Q: What surface of the target does this antibody Fv cover?

A: The target is an NTF2 fold domain-containing protein from Pseudomonadota, and the Fv covers a helical face, neighbouring loops and a little of a strand. The structures and the effects on binding are all computed estimates, untested by experiment.

Q: The target sequence is: MKIHHWLLTCMFIYPSLAARADSGAQPVTEQQALRLTEIYVTQHYGKETAQAQKPYRVKKDGEHWIISGKPPKALGGNFRAVIGANGQLEKITHSK

The starting binder is: VH: EVQLEESGGGLVTPGGSLRLSCAASGYTFSSHWMSWVRQTPEKRLEWVAFINPSGSSTSYPDTVKGRFTISRDDAKNTLYLQMSSLQSEDTAMYYCTRIWYGGFDYWGRGTTLTVSS VL: QAVVTQESALTTSPGETVTLTCRSSTGADAEYVFFNWVQEKPDHLFTGLIGATDSRYAGVPVRFSGSLIGGKAALTITGAQTEDEAIYFCALNFYITAVFGGGTKLTVL

A model of the two together, with the target as the first chain:
Amino acid sequence: MKIHHWLLTCMFIYPSLAARADSGAQPVTEQQALRLTEIYVTQHYGKETAQAQKPYRVKKDGEHWIISGKPPKALGGNFRAVIGANGQLEKITHSK
Amino acid sequence: EVQLEESGGGLVTPGGSLRLSCAASGYTFSSHWMSWVRQTPEKRLEWVAFINPSGSSTSYPDTVKGRFTISRDDAKNTLYLQMSSLQSEDTAMYYCTRIWYGGFDYWGRGTTLTVSS
Amino acid sequence: QAVVTQESALTTSPGETVTLTCRSSTGADAEYVFFNWVQEKPDHLFTGLIGATDSRYAGVPVRFSGSLIGGKAALTITGAQTEDEAIYFCALNFYITAVFGGGTKLTVL
């Protein structure tokens, strides 16, 4: 008579939970910032202002985007927007 | 591996106060707008507060303005919600959320606040 | 204050394409606001899907897409799967405020 000690190997199938990639690991791109800025300018100053001041000028300042409307040929100002790394509007002004 | 973990929920009587905390990890906390969002017992989502990276700009809906204060401590990677003058309508599951590119991309598992006599 | 309206419930089958919609009560042109989409699974597992109306977050399955259709925000699931059974919220983001819709319960049978 033999000893019936079965080695029960419990092979637990663990659910594979892959870590999500993180879009926000990097700042928003220039293209993303420009798109966001058109929407923000429309919300604050209206569609006519947003369209009339194209093409927008863009500079990167650290992780921020500094975006402004094209300077007018006549009297009047242009907008200036600061877009954060995550795409939120940090500041918006319009000169006169 | 962005992770947000809320804590500090509990049972409070009307008029009481409570502070929620959210520990953030796996990203550069100081670069992001953060938010609190709550889910009511009726399963409606309600935005509660926004805070910018520097903490210099905050915003609230009228339902909580003057009673709730969002704050952050970037050295501790922690978001806070100080709540006062609590009412039964504040009963909800409270979520810490991250803002990225026009939306709420990461959410914690929530902490429950119950306001009951 | 804006009200955001979604279908209360939709039913689909595995492999089918389903579209959820999201409308603002103000009648504001959808081109002047950002919509975003969030998925809620049991138990209280919230995941951001779409930001800025049409930008899928990294790690979100490619079958999810955001768009504007007829002045409404839309979340389309192309080839729905059983794990897509969830509640889907849209939100309207307006600078420093946000308003959520009532959510759409999606059933996949």
């Amino acid at each position: 008579m033999k000893i019936h000690h079965w080695l029960l190997t419990c092979m637990f199938i663990y659910p594979s939970l892959a870590a999500r990639a993180d879009s926000g690991a990097q700042p928003v791109t220039e293209q993303q910032a420009l798109r966001l800025t058109e929407i923000y300018v429309t919300q604050h100053y209206g569609k006519e202002t947003a369209q009339a001041q194209k093409p927008y000028r863009v500079k990167k300042d650290g992780e921020h985007w500094i975006i402004s409307g094209k300077p007018p040929k006549a009297l009047g100002g242009n907008f200036r927007a600061v877009i954060g790394a995550n795409g939120q509007l940090e500041k918006i002004t319009h000169s006169k | 591996e962005v992770q947000l973990e809320e804590s500090g929920g509990g049972l409070v009587t009307p008029g009481g106060s409570l502070r929620l905390s959210c520990a953030a990890s796996g990203y550069t906390f100081s670069s992001h707008w953060m938010s609190w969002v709550r889910q009511t017992p009726e399963k409606r989502l309600e935005w509660v507060a926004f805070i910018n990276p520097s903490g210099s700009s905050t915003s609230y809906p009228d339902t909580v303005k003057g009673r709730f204060t969002i704050s952050r401590d970037d050295a501790k990677n922690t978001l806070y919600l100080q709540m006062s003058s609590l009412q039964s309508e504040d009963t909800a599951m409270y979520y810490c959320t991250r803002i990225w590119y026009g939306g709420f991309d990461y959410w914690g598992r929530g902490t429950t606040l119950t306001v009951s006599s | 204050q804006a009200v955001v309206t979604q279908e209360s419930a939709l039913t689909t089958s595995p492999g089918e394409t389903v579209t959820l919609t999201c409308r603002s009560s103000t009648g504001a042109d959808a081109e002047y606001v950002f919509f975003n989409w969030v998925q809620e699974k049991p138990d209280h597992l919230f995941t951001g899907l779409i930001g800025a109306t049409d930008s899928r977050y990294a790690g979100v399955p490619v079958r999810f897409s955001g768009s504007l259709i007829g002045g409404k925000a839309a979340l389309t699931i192309t080839g729905a799967q059983t794990e897509d059974e969830a509640i889907y919220f849209c939100a309207l983001n307006f600078y420093i405020t946000a308003v959520f819709g009532g959510g759409t319960k999606l059933t996949v049978l």

Numbering runs sequentially along each chain. The first candidate has Y to M at heavy-chain position 101, where tyrosine lies against target V28, Q32 and L36 and pairs backbones with N86. Briefly, what happens to binding?

A: No effect is predicted, so tyrosine stays. Methionine keeps those contacts, suggesting that a long hydrophobic side chain can stand in for the ring.

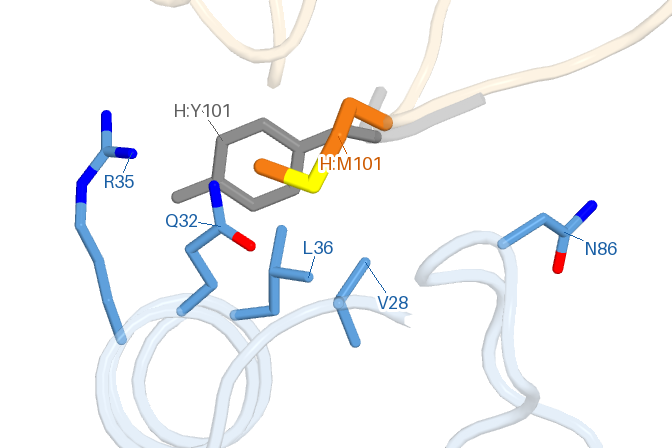
Heavy-chain Y to M at position 101, with the old side chain gray, the new one orange, and target V28, Q32, R35, L36 and N86 blue. In every panel, a dashed line is a polar contact in that particular model; a bond that most other predictions lack is treated as absent in the text.

Q: Next come heavy-chain P to S at position 53 and W to Y at 100, with light-chain T to Q at 53 and Y to I at 95. The proline grazes target E90, and the tryptophan covers S23, G24, V28 and N86. The threonine grazes target R35, and the tyrosine meets H44 and L89. Is this a poorer binder?

A: No, it is predicted to be better, and all four replacements carry forward. Heavy-chain S53 hydrogen-bonds to target E90, while heavy-chain Y100 keeps tryptophan's packing and bonds to the target S23 backbone. Light-chain Q53 still only grazes target R35, and light-chain I95 meets target Y40, Q43 and L89. The new hydroxyls may help, but no replacement can be credited alone.

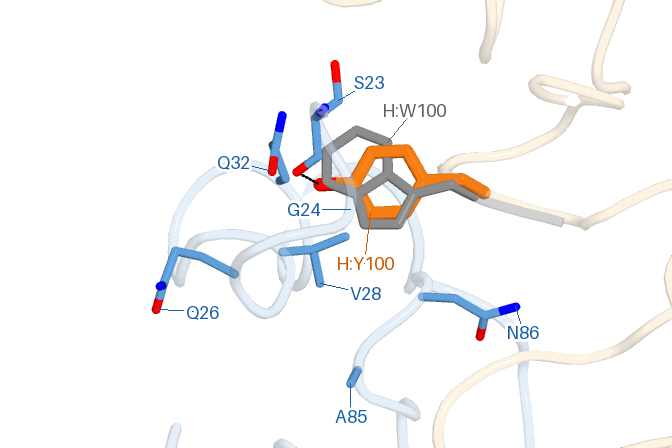
Heavy-chain W to Y at position 100, with target S23, G24, V28 and N86.

Q: Light-chain F34 rests on L36, I39 and Y40 of the target helix. Is F to L at position 34 bad news for binding?

A: No, the prediction is good news, and leucine is kept. It touches the same residues, so a branched aliphatic group may fit this hydrophobic patch better than a flat ring. Polar contacts also rearrange: light-chain D29 gains a salt bridge to target K47, while heavy-chain R98 loses one to target D22.

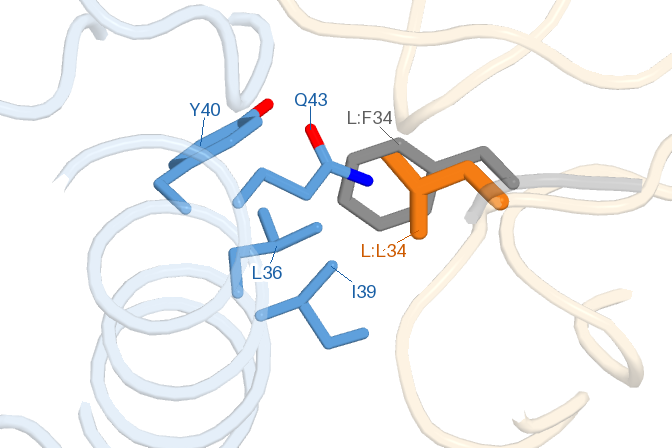
Light-chain F to L at position 34, with target L36, I39, Y40 and Q43.

Q: Heavy-chain Y100 now touches target A25 and N86 and hydrogen-bonds to the Q26 backbone. Would ordering Y to T at position 100 give me a better binder?

A: No, a far worse one is predicted. Threonine retains only the target A25 contact, the binder shifts, and heavy-chain Y101 loses target L36. Threonine is probably too short to fill the space that tyrosine or tryptophan occupies.

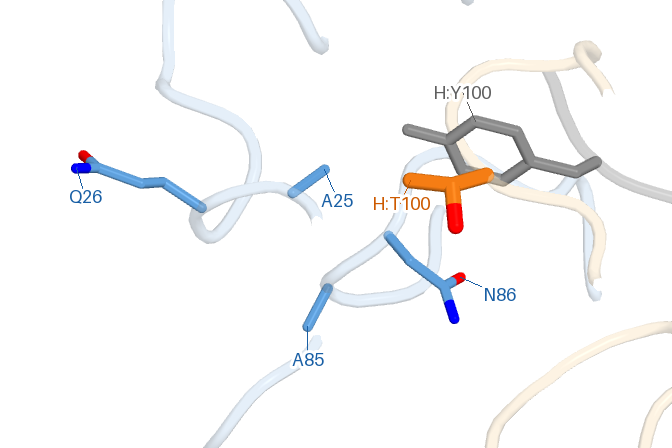
Heavy-chain Y to T at position 100, with target A25, Q26, A85 and N86.

Q: Take heavy-chain W to Y at position 33, Y to W at 100 and Y to G at 101, plus light-chain I to L at 95. On the target, the old residues respectively contact Q88; A25, Q26 and N86; V28, Q32, L36 and N86; and Y40, H44 and L89. This would impair recognition. True?

A: True, and severely, by prediction. No reliable bound arrangement emerges, so new contacts cannot be described. Glycine is a plausible culprit because it removes packing and loosens the loop, but its effect is not isolated.

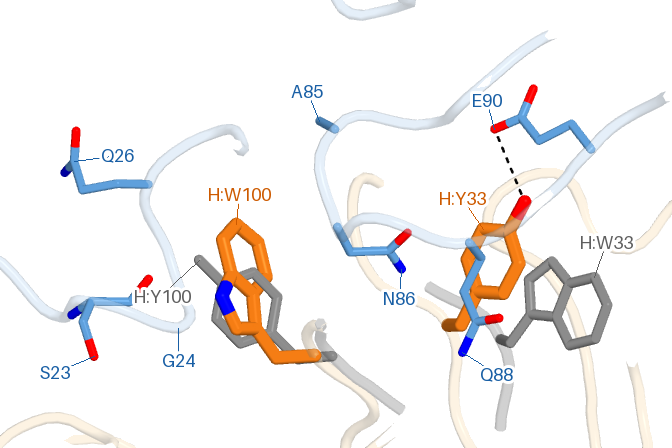
Heavy-chain Y to W at position 100 and W to Y at 33, with target S23, G24, N86, Q88 and E90.

Q: Light-chain D29 forms a salt bridge with target K47. How does D to L at position 29 affect the thermodynamic favourability of binding?

A: It is essentially unaffected in the model, and aspartate stays. Leucine finds no lasting target contact. The bridge may be worth little, or hydrogen bonds gained elsewhere may compensate.

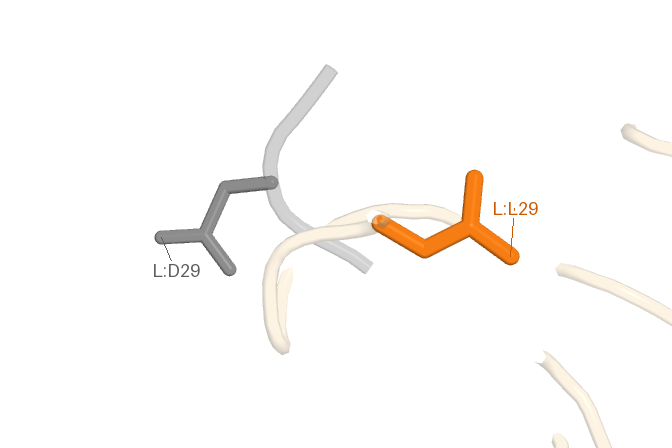
Light-chain D to L at position 29, with the old binder laid onto the new pose and no target residue near enough to draw.

Q: Heavy-chain I99 leans on target Q88. Briefly, I to R at position 99 and binding?

A: It greatly impairs predicted binding. Arginine makes a backbone hydrogen bond to target N86 but loses the Q88 packing. A long, charged side chain may be hard to accommodate in this part of CDR-H3.

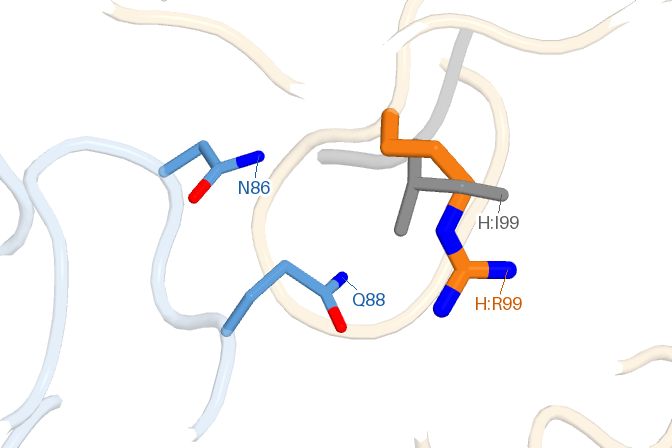
Heavy-chain I to R at position 99, with target N86 and Q88.

Q: Heavy-chain S53 hydrogen-bonds to target E90. Does S to R at position 53 make a poorer binder than the best design so far?

A: No, an equivalent one is expected, so serine stays. Arginine forms a salt bridge with target E90 and both touches and hydrogen-bonds to H64. The cost of desolvating and ordering it may cancel those gains.

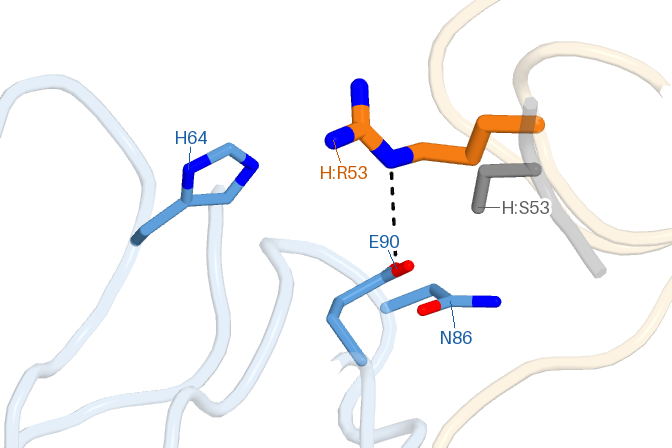
Heavy-chain S to R at position 53, with target H64, N86 and E90.

Q: Light-chain Q53 only brushes target R35. Is Q to Y at position 53 bad news?

A: Neither good nor bad, as modelled, and it is not kept. Tyrosine lies against target R35 and hydrogen-bonds to it, but these added contacts bring no evident advantage.

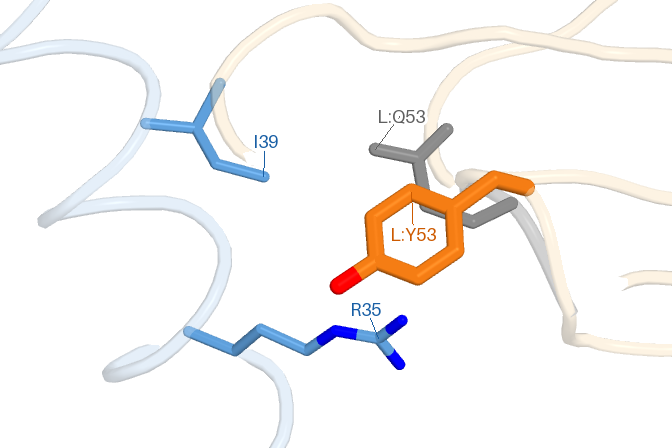
Light-chain Q to Y at position 53, with target R35 and I39.

Q: Light-chain A58 currently just reaches target S23. Would ordering A to H at position 58 give me a better binder?

A: No, an equivalent one is predicted, and alanine stays. Histidine makes no persistent target contact, so its extra bulk probably goes unused.

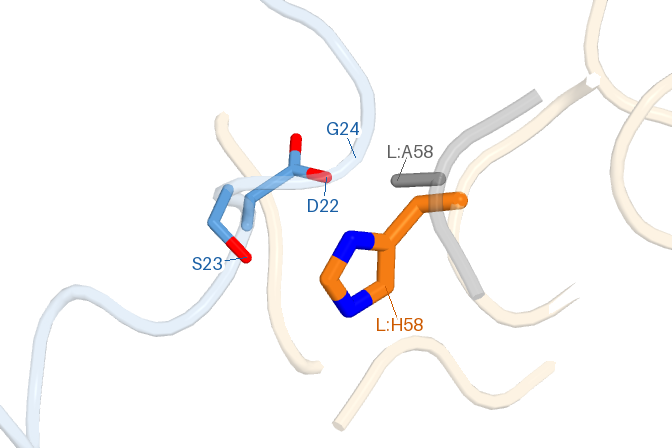
Light-chain A to H at position 58, with target D22, S23 and G24.

Q: Heavy-chain H32 sits against target N86. H to K at position 32 would impair recognition. True?

A: Not true; computed recognition holds steady, and histidine stays. Lysine instead touches target G24 and bonds to its backbone, apparently an even trade.

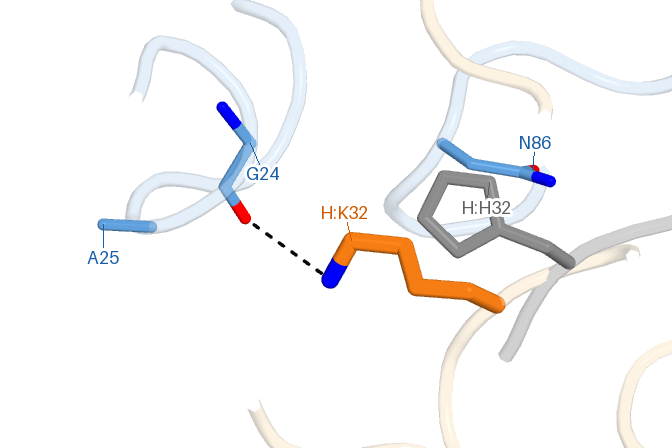
Heavy-chain H to K at position 32, with target G24, A25 and N86.

Q: How does I to L at heavy-chain position 99, where isoleucine meets target Q88, affect the favourability of binding?

A: It goes up in the prediction, making this the best design so far. Leucine's backbone bonds to target N86, and heavy-chain R98 regains its bridge to target D22. Arginine at 99 makes the same backbone bond and fares badly, so leucine's shape and lack of charge are the likelier reasons.

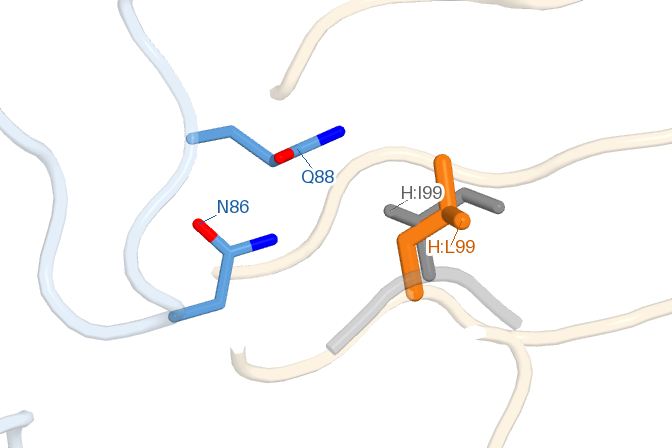
Heavy-chain I to L at position 99, with target N86 and Q88.

Q: Another candidate combines heavy-chain S to A at position 31 and S to R at 53 with light-chain S to T at 55 and I to R at 95. The serines respectively skim target E63 and N86, hydrogen-bond to E90, and skim Q32. The isoleucine nestles against target Y40, H44 and L89, its backbone bonding to Q43. Briefly, the effect on binding?

A: Predicted binding is impaired, and none is kept. The alanine's backbone bonds to target N86, heavy-chain R53 engages target H64 and E90, and the threonine skims target R35. Light-chain R95 holds target Q43 and H44 but loses Y40 and L89. Since heavy-chain R53 alone is neutral in an earlier candidate, that lost hydrophobic packing is a reasonable, unproven suspect.

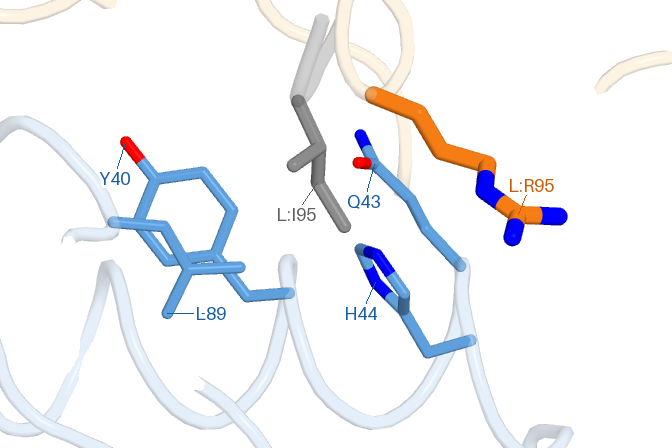
Light-chain I to R at position 95, with target Y40, Q43, H44 and L89.

Q: Heavy-chain Y106 makes glancing contact with target A21 and D22. Does Y to N at position 106 give a poorer binder?

A: No, an equivalent one in the model, so tyrosine remains. Asparagine has no stable target contact, suggesting that the ring contributes little here.

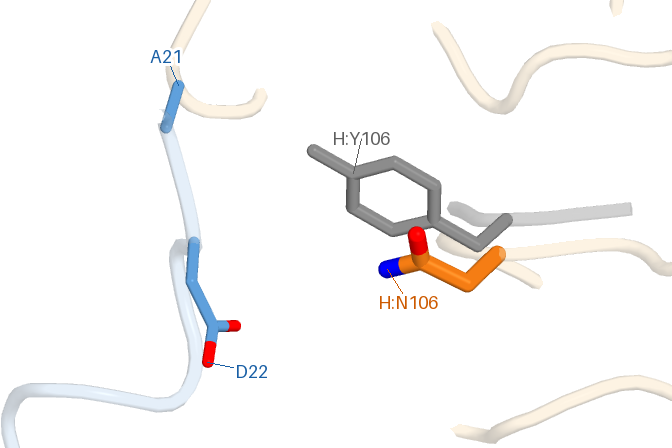
Heavy-chain Y to N at position 106, with target A21 and D22.

Q: Is Q to T at light-chain position 53, where glutamine brushes target R35, bad news for binding?

A: No, it is predicted good news, and this return to the starting residue is kept. Threonine also only brushes target R35, while heavy-chain W33 gains packing against target E90. The local contacts do not explain the improvement.

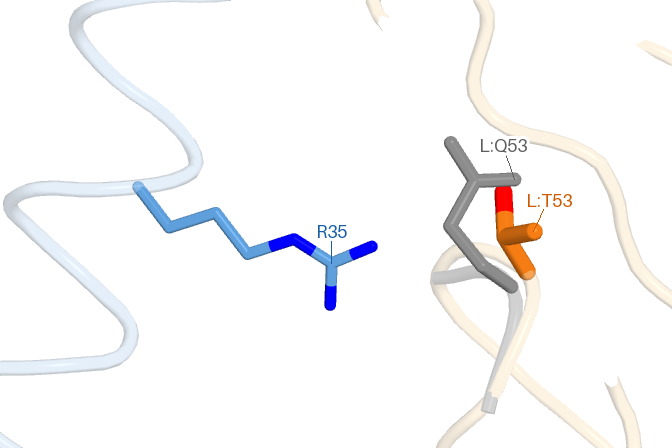
Light-chain Q to T at position 53, with target R35.

Q: Which design is best overall?

A: It is that last candidate: VH: EVQLEESGGGLVTPGGSLRLSCAASGYTFSSHWMSWVRQTPEKRLEWVAFINSSGSSTSYPDTVKGRFTISRDDAKNTLYLQMSSLQSEDTAMYYCTRLYYGGFDYWGRGTTLTVSS VL: QAVVTQESALTTSPGETVTLTCRSSTGADAEYVLFNWVQEKPDHLFTGLIGATDSRYAGVPVRFSGSLIGGKAALTITGAQTEDEAIYFCALNFIITAVFGGGTKLTVL

It carries heavy-chain P to S at position 53, I to L at 99 and W to Y at 100, plus light-chain F to L at 34 and Y to I at 95. It is predicted to bind far better than the start, with a confidently modelled interface.

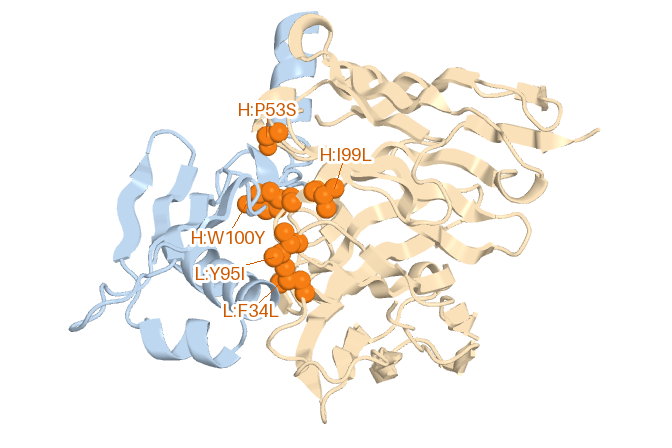
The whole final complex, with the target pale blue, the binder pale orange and side chains that differ from the start as orange spheres.

Q: What does this target want from a binder?

A: In the heavy chain, the predictions favour leucine at 99 beside target N86 and Q88, an aromatic such as tyrosine at 100 along target S23 to V28, and tyrosine or methionine at 101 against target V28, Q32 and L36. Heavy-chain W33 and S53 supply hydrogen bonds to target E90.

In the light chain, they favour leucine at 34 on target L36, I39 and Y40, threonine over glutamine at 53 and, less certainly, a hydrophobic residue at 95 against target Y40, H44 and L89.

They argue against arginine at heavy-chain 99 and a short side chain at heavy-chain 100. Glycine at heavy-chain 101 and arginine at light-chain 95 are suspect, though seen only in combinations. Extra polar contacts from larger side chains at heavy-chain 53 or light-chain 53 bring no predicted gain, so the fit of the packing residues appears to matter more.